# Fitting an antibody to a charged helical face of a DUF2384 protein

How does a binder grip a surface where opposite charges sit side by side? The site on this bacterial DUF2384 domain-containing protein includes a helix crowded with acidic and basic side chains, so a charge that attracts one residue may repel its neighbor. Aromatic residues nearby offer a less polar surface.

Target sequence: MFYANWTEEIIPALGNKTPRQALMTEKGRRAVIELLKTYEHDETRRVRDQGGEPSDFGFLWERLGLVRE

Starting antibody Fv: VH: EVQLLESGGGLVQPGGSLRLSCAASGFTFSLYYMAWVRQAPGKGLEWVSRINNKGDVIHYADSVKGRFTISRDNSKNTLYLQMNSLRAEDTAVYYCAGNTKSITIFGRNIYPYVFDHWGQGTLVTVSS VL: DIQMTQSPSSLSASVGDRVTITCRASQSIILKLAWYQQKPGKAPKLLIYKATNLQTGVPSRFSGSGSGTEFSLTISGLQPDDFATYYCQQTYGDIWTFGQGTKVEIK

This is the structural model for those sequences.
Amino acid sequence: MFYANWTEEIIPALGNKTPRQALMTEKGRRAVIELLKTYEHDETRRVRDQGGEPSDFGFLWERLGLVRE
Amino acid sequence: EVQLLESGGGLVQPGGSLRLSCAASGFTFSLYYMAWVRQAPGKGLEWVSRINNKGDVIHYADSVKGRFTISRDNSKNTLYLQMNSLRAEDTAVYYCAGNTKSITIFGRNIYPYVFDHWGQGTLVTVSS
Amino acid sequence: DIQMTQSPSSLSASVGDRVTITCRASQSIILKLAWYQQKPGKAPKLLIYKATNLQTGVPSRFSGSGSGTEFSLTISGLQPDDFATYYCQQTYGDIWTFGQGTKVEIK
Repeated sequence: MFYANWTEEIIPALGNKTPRQALMTEKGRRAVIELLKTYEHDETRRVRDQGGEPSDFGFLWERLGLVRE
Repeated sequence: EVQLLESGGGLVQPGGSLRLSCAASGFTFSLYYMAWVRQAPGKGLEWVSRINNKGDVIHYADSVKGRFTISRDNSKNTLYLQMNSLRAEDTAVYYCAGNTKSITIFGRNIYPYVFDHWGQGTLVTVSS
Repeated sequence: DIQMTQSPSSLSASVGDRVTITCRASQSIILKLAWYQQKPGKAPKLLIYKATNLQTGVPSRFSGSGSGTEFSLTISGLQPDDFATYYCQQTYGDIWTFGQGTKVEIK
């Protein structure tokens, strides 16, 4: 639910822009990358601490034309 | 509605032991990680330890590692801190803290690892 | 250990002022930062999580910004109720750390 249309949603962490809008500047691009890394860090810790199958956020990176790291 | 109530603080001599308890209510305790945070008189906050929902993933601050043991009993909705080999620098108010936040991402819950609920604290004084 | 350094250590301001508190991490913590408010004799209260997300029930005059190594908490239109000490905290590592605190005094 939270990520159903994430690339098209207004995100407060991105200065109230969508991820696609934020990508129009280098500052915004860095912010989107930091946010995606935060989601992946949260997921890795959740799996380590509480078990379960890891979610793969690779489709968000691909949908936005971004490369990890 | 969420309530965390610490007990077991008191005055103890250096080298002594105390066991703190934290009774939890108003949420499903067994779903969430818990932590202990302390504050020496007139000083800032210091994280002490955390424990996952099942009780099998545990971390300690270096200052207490080997002397303190965090545990939980999910059937009693209670968090514990066993404090051994106490030192003067362990004198502090000890807070029970927890997270009840979750965010659903692709059908899975993500826990942001913050302390959105705190107890009132219990004072531990280590003095001769 | 990831060290968190807050500045200033204390400040005085008038009701209605805008104040900004900063928190610097010794390495990148991405967005893994929270802000807490603590009033004398009371437990801390969560204000902001993941650097920018306002906790439910916290007045909108509080806002957070930053990522990586530098973060800020801003209070726009300071109120008498905002007299308190403010702490940042990182949860990026396995060892969690708080900043040393910033005391805000209302003139």

All structures and shifts in binding here come from computation, not experiment. HC and LC mark the antibody's heavy and light chains, each numbered sequentially, and residues without a chain label belong to the target. Each mutant is made from, and compared with, the current lead, initially the starting Fv.

## HC I105T + LC Y92H

HC Ile105, in CDR-H3, only grazes Phe2. LC Tyr92, in CDR-L3, rests against His41 and makes backbone hydrogen bonds with His41 and Arg45.

With these changes in place, predicted binding is far weaker than for the current lead. No reliable bound structure emerges. Losing the tyrosine ring is a plausible cause, since it has the larger role at the interface.

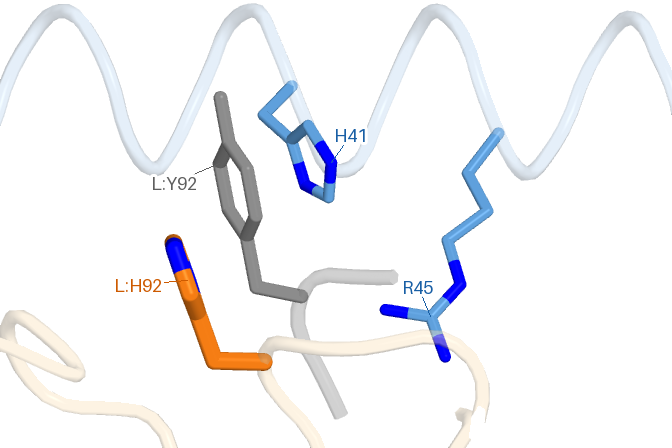
LC Y92H near His41 and Arg45, with the old side chain gray, the new one orange and target residues blue. These views use one predicted model apiece and draw its polar contacts as dashes; a bond that most other predictions lack is treated as absent in the text.

## HC F106L + HC R108V + LC I30V

In CDR-H3, HC Phe106 nestles among Tyr3, Phe57, Phe59 and Leu60, while HC Arg108 hydrogen-bonds to Ser55 near the like-charged Arg46. LC Ile30, in CDR-L1, covers Lys37, Thr38 and His41.

If these changes were made, binding would probably be compromised. The complex cannot be modelled with confidence, but every replacement is smaller, which may leave too little surface touching the target.

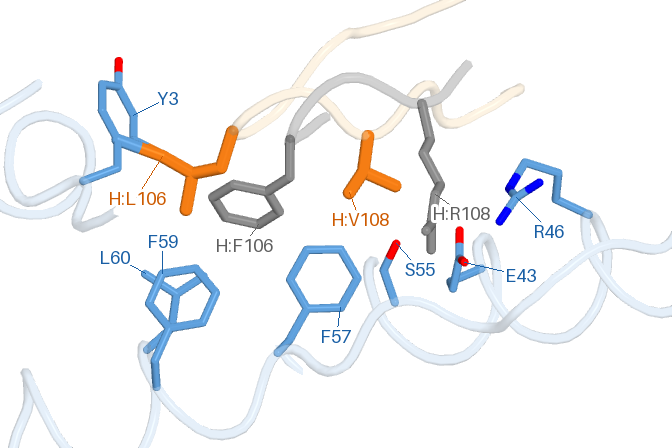
HC F106L + HC R108V with Tyr3, Arg46, Ser55, Phe57, Phe59 and Leu60.

## HC I105F + LC G93T + LC D94I

HC Ile105 brushes Phe2. In CDR-L3, the LC Gly93 backbone hydrogen-bonds to Arg45, and LC Asp94 forms a salt bridge with Arg48.

Following these changes, the antibody is predicted to bind far more weakly. Its placement is uncertain. Isoleucine cannot keep the salt bridge, and threonine may resist a backbone shape that glycine allows.

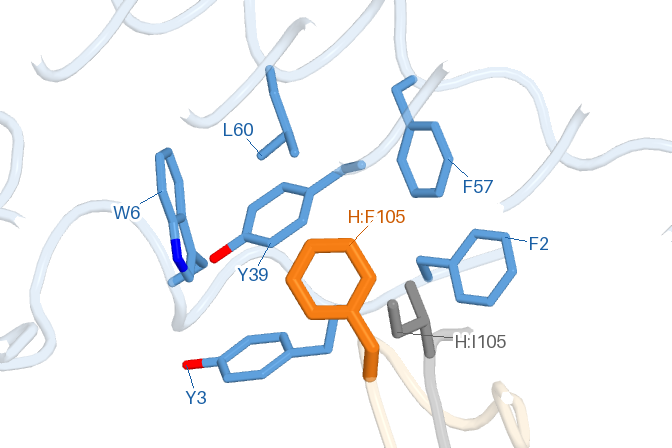
HC I105F beside Phe2, Tyr3, Trp6, Tyr39, Phe57 and Leu60.

## HC R108K + LC T52S + LC T91D

HC Arg108 bonds to Ser55 and lies near Arg46. LC Thr52, in CDR-L2, touches Ala13, and LC Thr91, in CDR-L3, makes a backbone hydrogen bond with Arg45.

If these changes are introduced, the computed verdict for binding is improvement, and this mutant becomes the current lead. HC Lys108 gives up the Ser55 bond and leans on Arg46, LC Ser52 scarcely reaches Ala13, and LC Asp91 keeps the backbone bond. An acid near Arg45 could help, but the contacts do not clearly explain the gain.

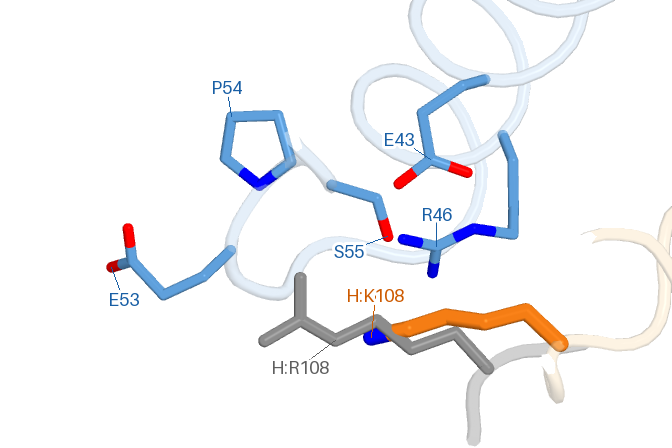
HC R108K with Glu43, Arg46 and Ser55.

## HC F106Y + LC S28W

HC Phe106 now lies against Tyr3, Tyr39, Phe57 and Leu60, with a backbone hydrogen bond to Tyr3. LC Ser28, in CDR-L1, skims Glu34.

Predicted affinity for this pair is diminished versus the current lead. HC Tyr106 shifts toward Ala4, Asn5, Trp6 and Phe59, hydrogen-bonding to the target backbone from Asn5 to Thr7. LC Trp28 touches and hydrogen-bonds to Glu34. The new bonds may not repay the loss of the ring's seat by Tyr3 and Phe57.

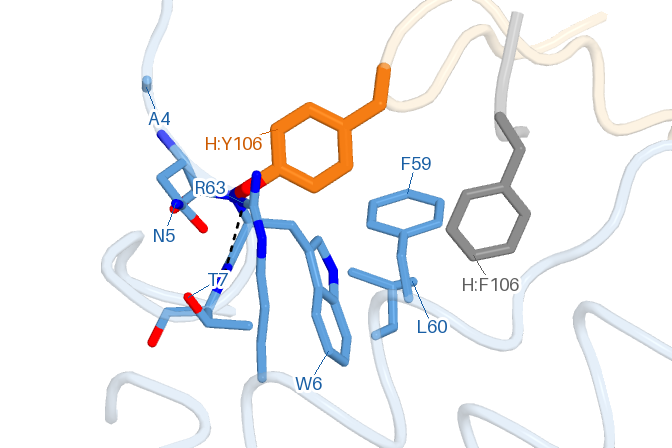
HC F106Y near Ala4, Asn5, Trp6, Thr7, Phe59 and Leu60, with the old binder overlaid on the new pose.

## HC Y111F + LC Y92Q

HC Tyr111, in CDR-H3, makes slight contact with Gln50. LC Tyr92 lies against His41 and bonds through backbone to His41 and Arg45.

With both changes in place, binding is expected to be much weaker. No dependable model of the complex results. This is another large loss involving LC Tyr92, which suggests that its ring matters, although the missing HC hydroxyl could contribute.

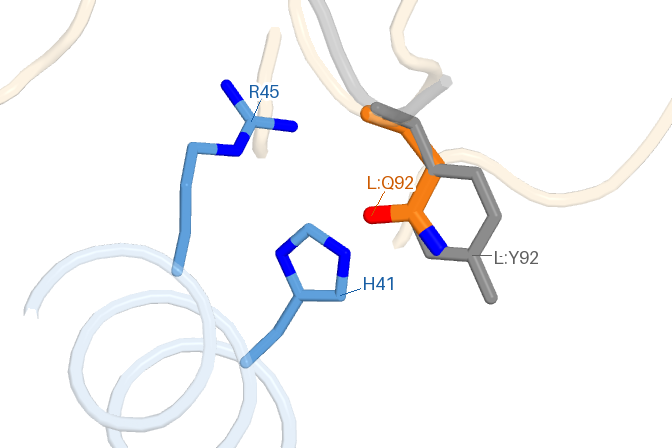
LC Y92Q beside His41 and Arg45.

## HC D56N + LC D91S

HC Asp56, in CDR-H2, has no lasting contact with the target. LC Asp91 makes a backbone hydrogen bond with Arg45.

If these changes were made, binding would probably be about the same, so the current lead stays. HC Asn56 remains out of contact, and LC Ser91 preserves the bond. The charge of LC Asp91 therefore seems dispensable, as might be expected for a bond made through backbone.

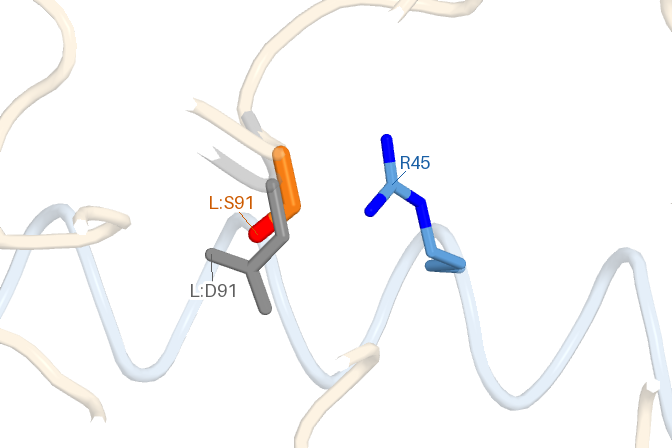
LC D91S next to Arg45.

## HC F106V + LC D94G

HC Phe106 occupies the patch formed by Tyr3, Tyr39, Phe57 and Leu60, and LC Asp94 pairs with Arg48.

Following these changes, the antibody binds more weakly in the prediction. HC Val106 reaches only Ser55 and Phe57, although HC Ile105 picks up Tyr3 and Phe57. LC Gly94 loses touch with the target. Both the thinner hydrophobic cover and the missing salt bridge are plausible costs.

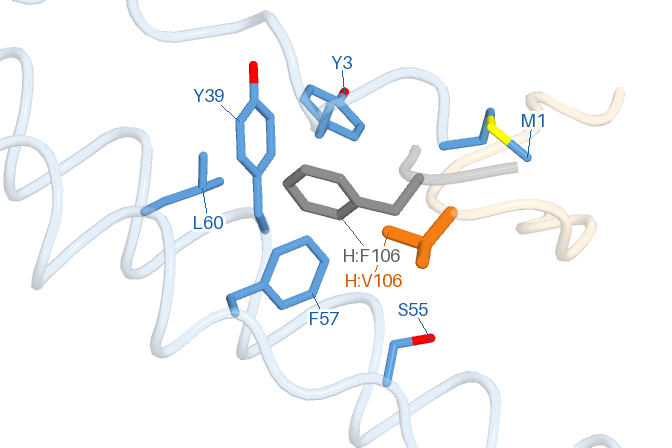
HC F106V with Tyr3, Tyr39, Ser55, Phe57 and Leu60.

## LC K32D + LC W96Y

LC Lys32, in CDR-L1, touches His41 and forms a salt bridge with Asp42, but sits near the positive Arg45. LC Trp96, in CDR-L3, grazes Arg45.

If this pair is introduced, the predicted verdict is impairment. LC Asp32 lies near the like-charged Asp42 without gaining a bridge to Arg45, and LC Tyr96 still only grazes that arginine. LC Ile30 loses His41, and LC Leu31 loses its backbone bond with Thr38. The short aspartate seems to bring repulsion with little in return.

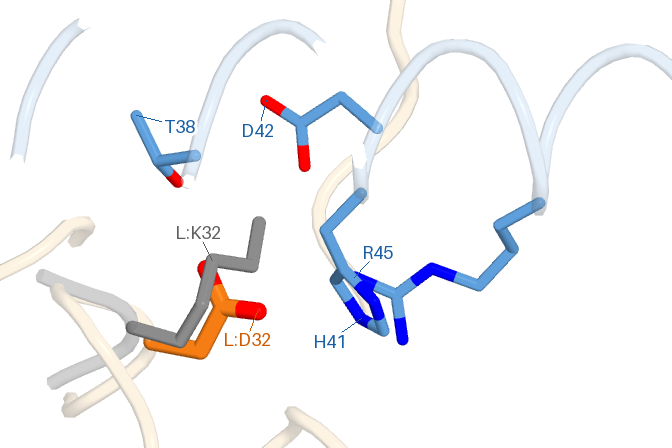
LC K32D among Thr38, His41, Asp42 and Arg45.

## HC F106L + HC Y113R

HC Phe106 sits in its aromatic patch. HC Tyr113, also in CDR-H3, lies along Arg45 and hydrogen-bonds to Asp49.

Computed affinity for this mutant falls below that of the current lead. HC Leu106 touches Tyr3, Phe57 and Phe59 but lacks the backbone bond to Tyr3. HC Arg113 loses the Asp49 bond and brings positive charge close to Arg45 and Arg48, so repulsion probably adds to any cost of losing the phenyl ring.

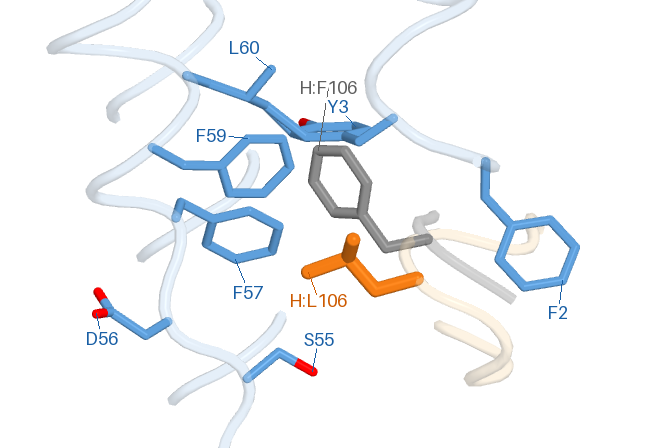
HC F106L near Tyr3, Phe57, Phe59 and Leu60.

## HC Y33N + LC I30N + LC L31N

HC Tyr33, in CDR-H1, rests on Asp49 and hydrogen-bonds to Gln50. LC Ile30 covers Lys37, Thr38 and His41, while LC Leu31 meets Leu35 and Thr38 and makes a backbone bond with the latter.

With the asparagines in place, predicted binding is far weaker. No trustworthy bound arrangement is found. Even a charged helix exposes nonpolar surface, which small amides probably cover poorly.

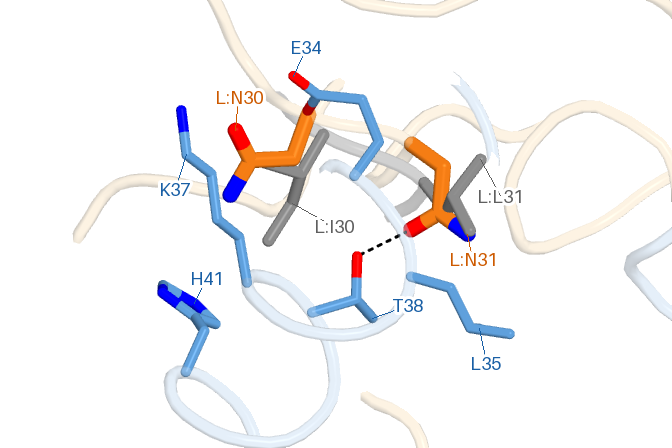
LC I30N + LC L31N along Glu34, Leu35, Lys37, Thr38 and His41.

## LC D91N + LC W96L

LC Asp91 bonds through backbone to Arg45, which LC Trp96 touches lightly.

If these changes were made, binding would probably be severely compromised. LC Asn91 keeps the bond, while LC Leu96 has no stable target contact, a small difference for so large a loss. Because neutral serine is tolerated at LC 91, suspicion falls on removing the aromatic ring at LC 96, which may support the neighboring loops.

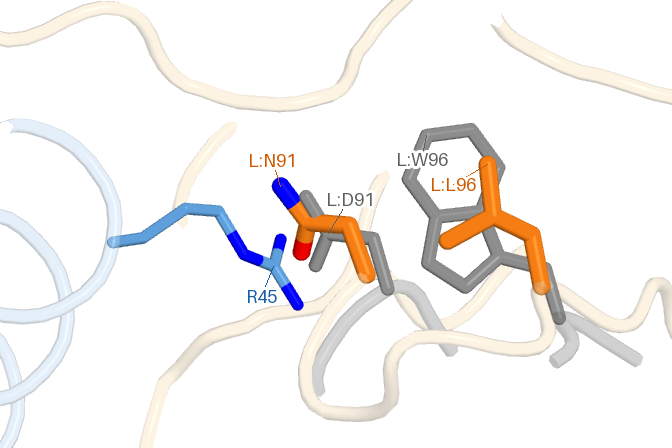
LC D91N + LC W96L near Arg45.

## HC T104D + HC V114A

Neither HC Thr104 nor HC Val114, both in CDR-H3, makes persistent contact with the target.

Following these changes, the antibody is predicted to bind more strongly, and the mutant becomes the current lead. HC Ala114 stays clear of the target, and HC Asp104 approaches the like-charged Glu43, so direct contacts do not explain the gain. The loop may settle differently: HC Ile105 gains Phe57, and HC Phe106 trades Tyr39 and Leu60 for Ser55 and Phe59.

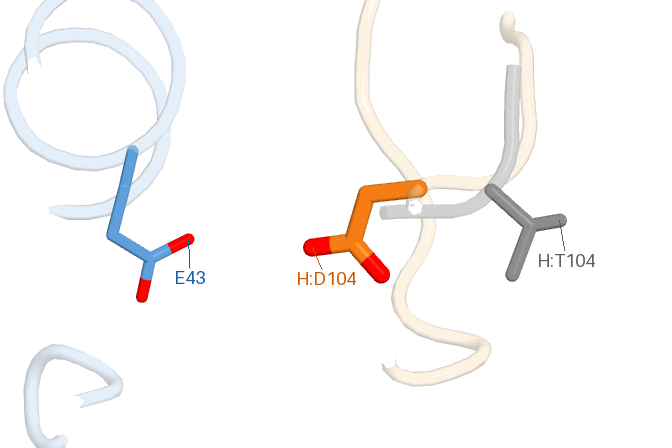
HC T104D near Glu43.

## LC K32E + LC W96Y

LC Lys32 still touches His41 and pairs with Asp42, close to Arg45. LC Trp96 skims Arg45.

If this pair is introduced, the predicted verdict is improvement, and both changes join the current lead. LC Glu32 lies against Thr38 and His41 and forms a salt bridge with Arg45, despite remaining near Asp42. LC Tyr96 stays marginal, while HC Tyr111 gains Asp42, Arg45 and Arg46.

The earlier aspartate mutant also carries LC W96Y, so glutamate's extra methylene plausibly supplies the reach to Arg45. The comparison is imperfect because CDR-H3 differs between the two.

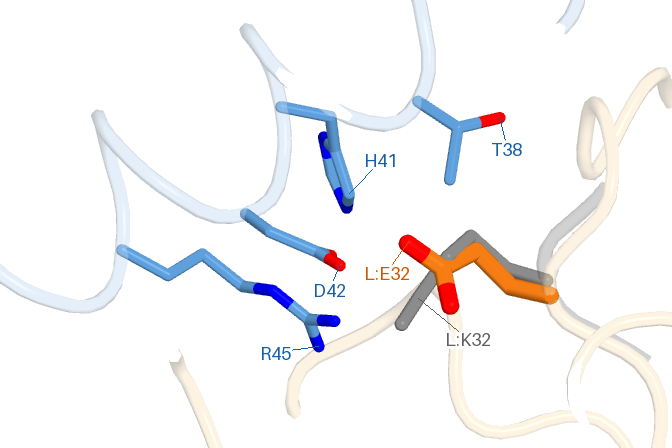
LC K32E among Thr38, His41, Asp42 and Arg45.

## HC V57L + LC E32Q

HC Val57, in CDR-H2, touches Asp49. LC Glu32 contacts Thr38 and His41 and bridges to Arg45 beside Asp42.

Predicted affinity here is greatly diminished versus the current lead. HC Leu57 still touches Asp49. LC Gln32 keeps His41 and hydrogen-bonds to Asp42, but loses Thr38 and the salt bridge. Glutamine nearly matches glutamate in size, so the missing charge is the likeliest cause, although the leucine is not tested alone.

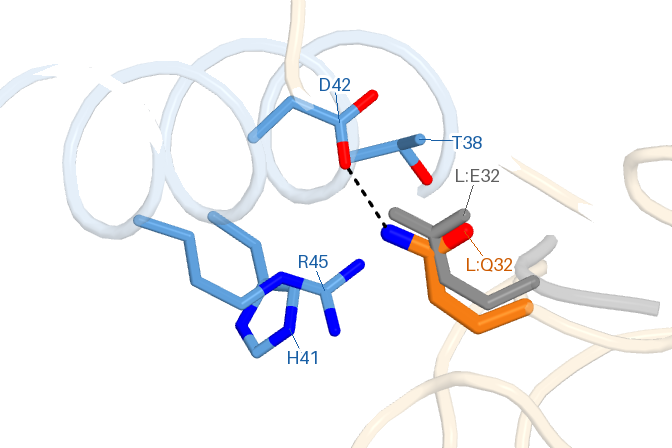
LC E32Q with Thr38, His41, Asp42 and Arg45.

## HC K108V + LC E32Y

HC Lys108 now lies against Phe2 and Tyr3 and forms a salt bridge with Glu43, near Arg46. LC Glu32 pairs with Arg45 and touches Thr38 and His41.

With these changes in place, modelled binding is far weaker. HC Val108 falls out of contact. LC Tyr32 covers Thr38, His41 and Asp42, hydrogen-bonding to Asp42 and the Thr38 backbone. These neutral contacts apparently cannot offset the lost salt bridges.

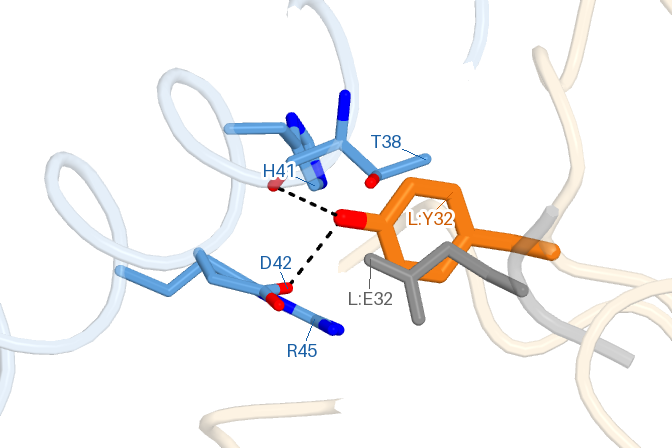
LC E32Y beside Thr38, His41, Asp42 and Arg45.

## The resulting design

The best design carries HC T104D + R108K + V114A and LC K32E + T52S + T91D + W96Y. It is predicted to bind far more strongly than the starting Fv, and its interface is modelled with confidence.

Final sequence: VH: EVQLLESGGGLVQPGGSLRLSCAASGFTFSLYYMAWVRQAPGKGLEWVSRINNKGDVIHYADSVKGRFTISRDNSKNTLYLQMNSLRAEDTAVYYCAGNTKSIDIFGKNIYPYAFDHWGQGTLVTVSS VL: DIQMTQSPSSLSASVGDRVTITCRASQSIILELAWYQQKPGKAPKLLIYKASNLQTGVPSRFSGSGSGTEFSLTISGLQPDDFATYYCQQDYGDIYTFGQGTKVEIK

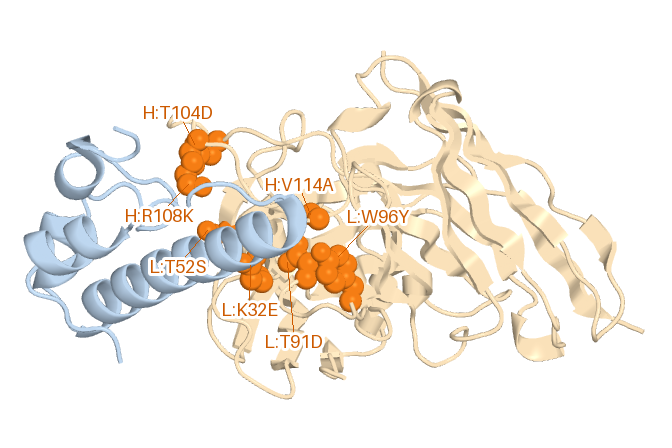
The final complex, with the target pale blue, the binder pale orange and side chains that differ from the start as orange spheres.

## What this target wants

Since every mutant combines changes, preferences at single positions remain inferences. Along the helix, the predictions favor long charged side chains that reach a partner: LC Glu32 to Arg45 and HC Lys108 to Glu43, with LC Lys50 pairing with Asp42. Hydrophobic LC Ile30 and LC Leu31 cover the helix around Thr38, and aromatic LC Tyr92 sits against His41. LC 91 bonds to Arg45 through backbone and accepts aspartate or serine, while LC 96 appears to need an aromatic ring.

In the heavy chain, the predictions favor keeping HC Phe106, which ends up against Tyr3 and Trp6, with HC Asp104 hydrogen-bonding to Tyr3. HC Tyr111 lies across Asp42, Arg45 and Arg46, and HC Tyr33 hydrogen-bonds to Asp49 and Gln50.

They disfavor shrinking the hydrophobic contacts or making them polar, putting aspartate or a neutral residue at LC 32, and adding positive charge beside Arg45 and Arg48. New hydrogen bonds appear to be poor compensation for a displaced ring or a lost salt bridge.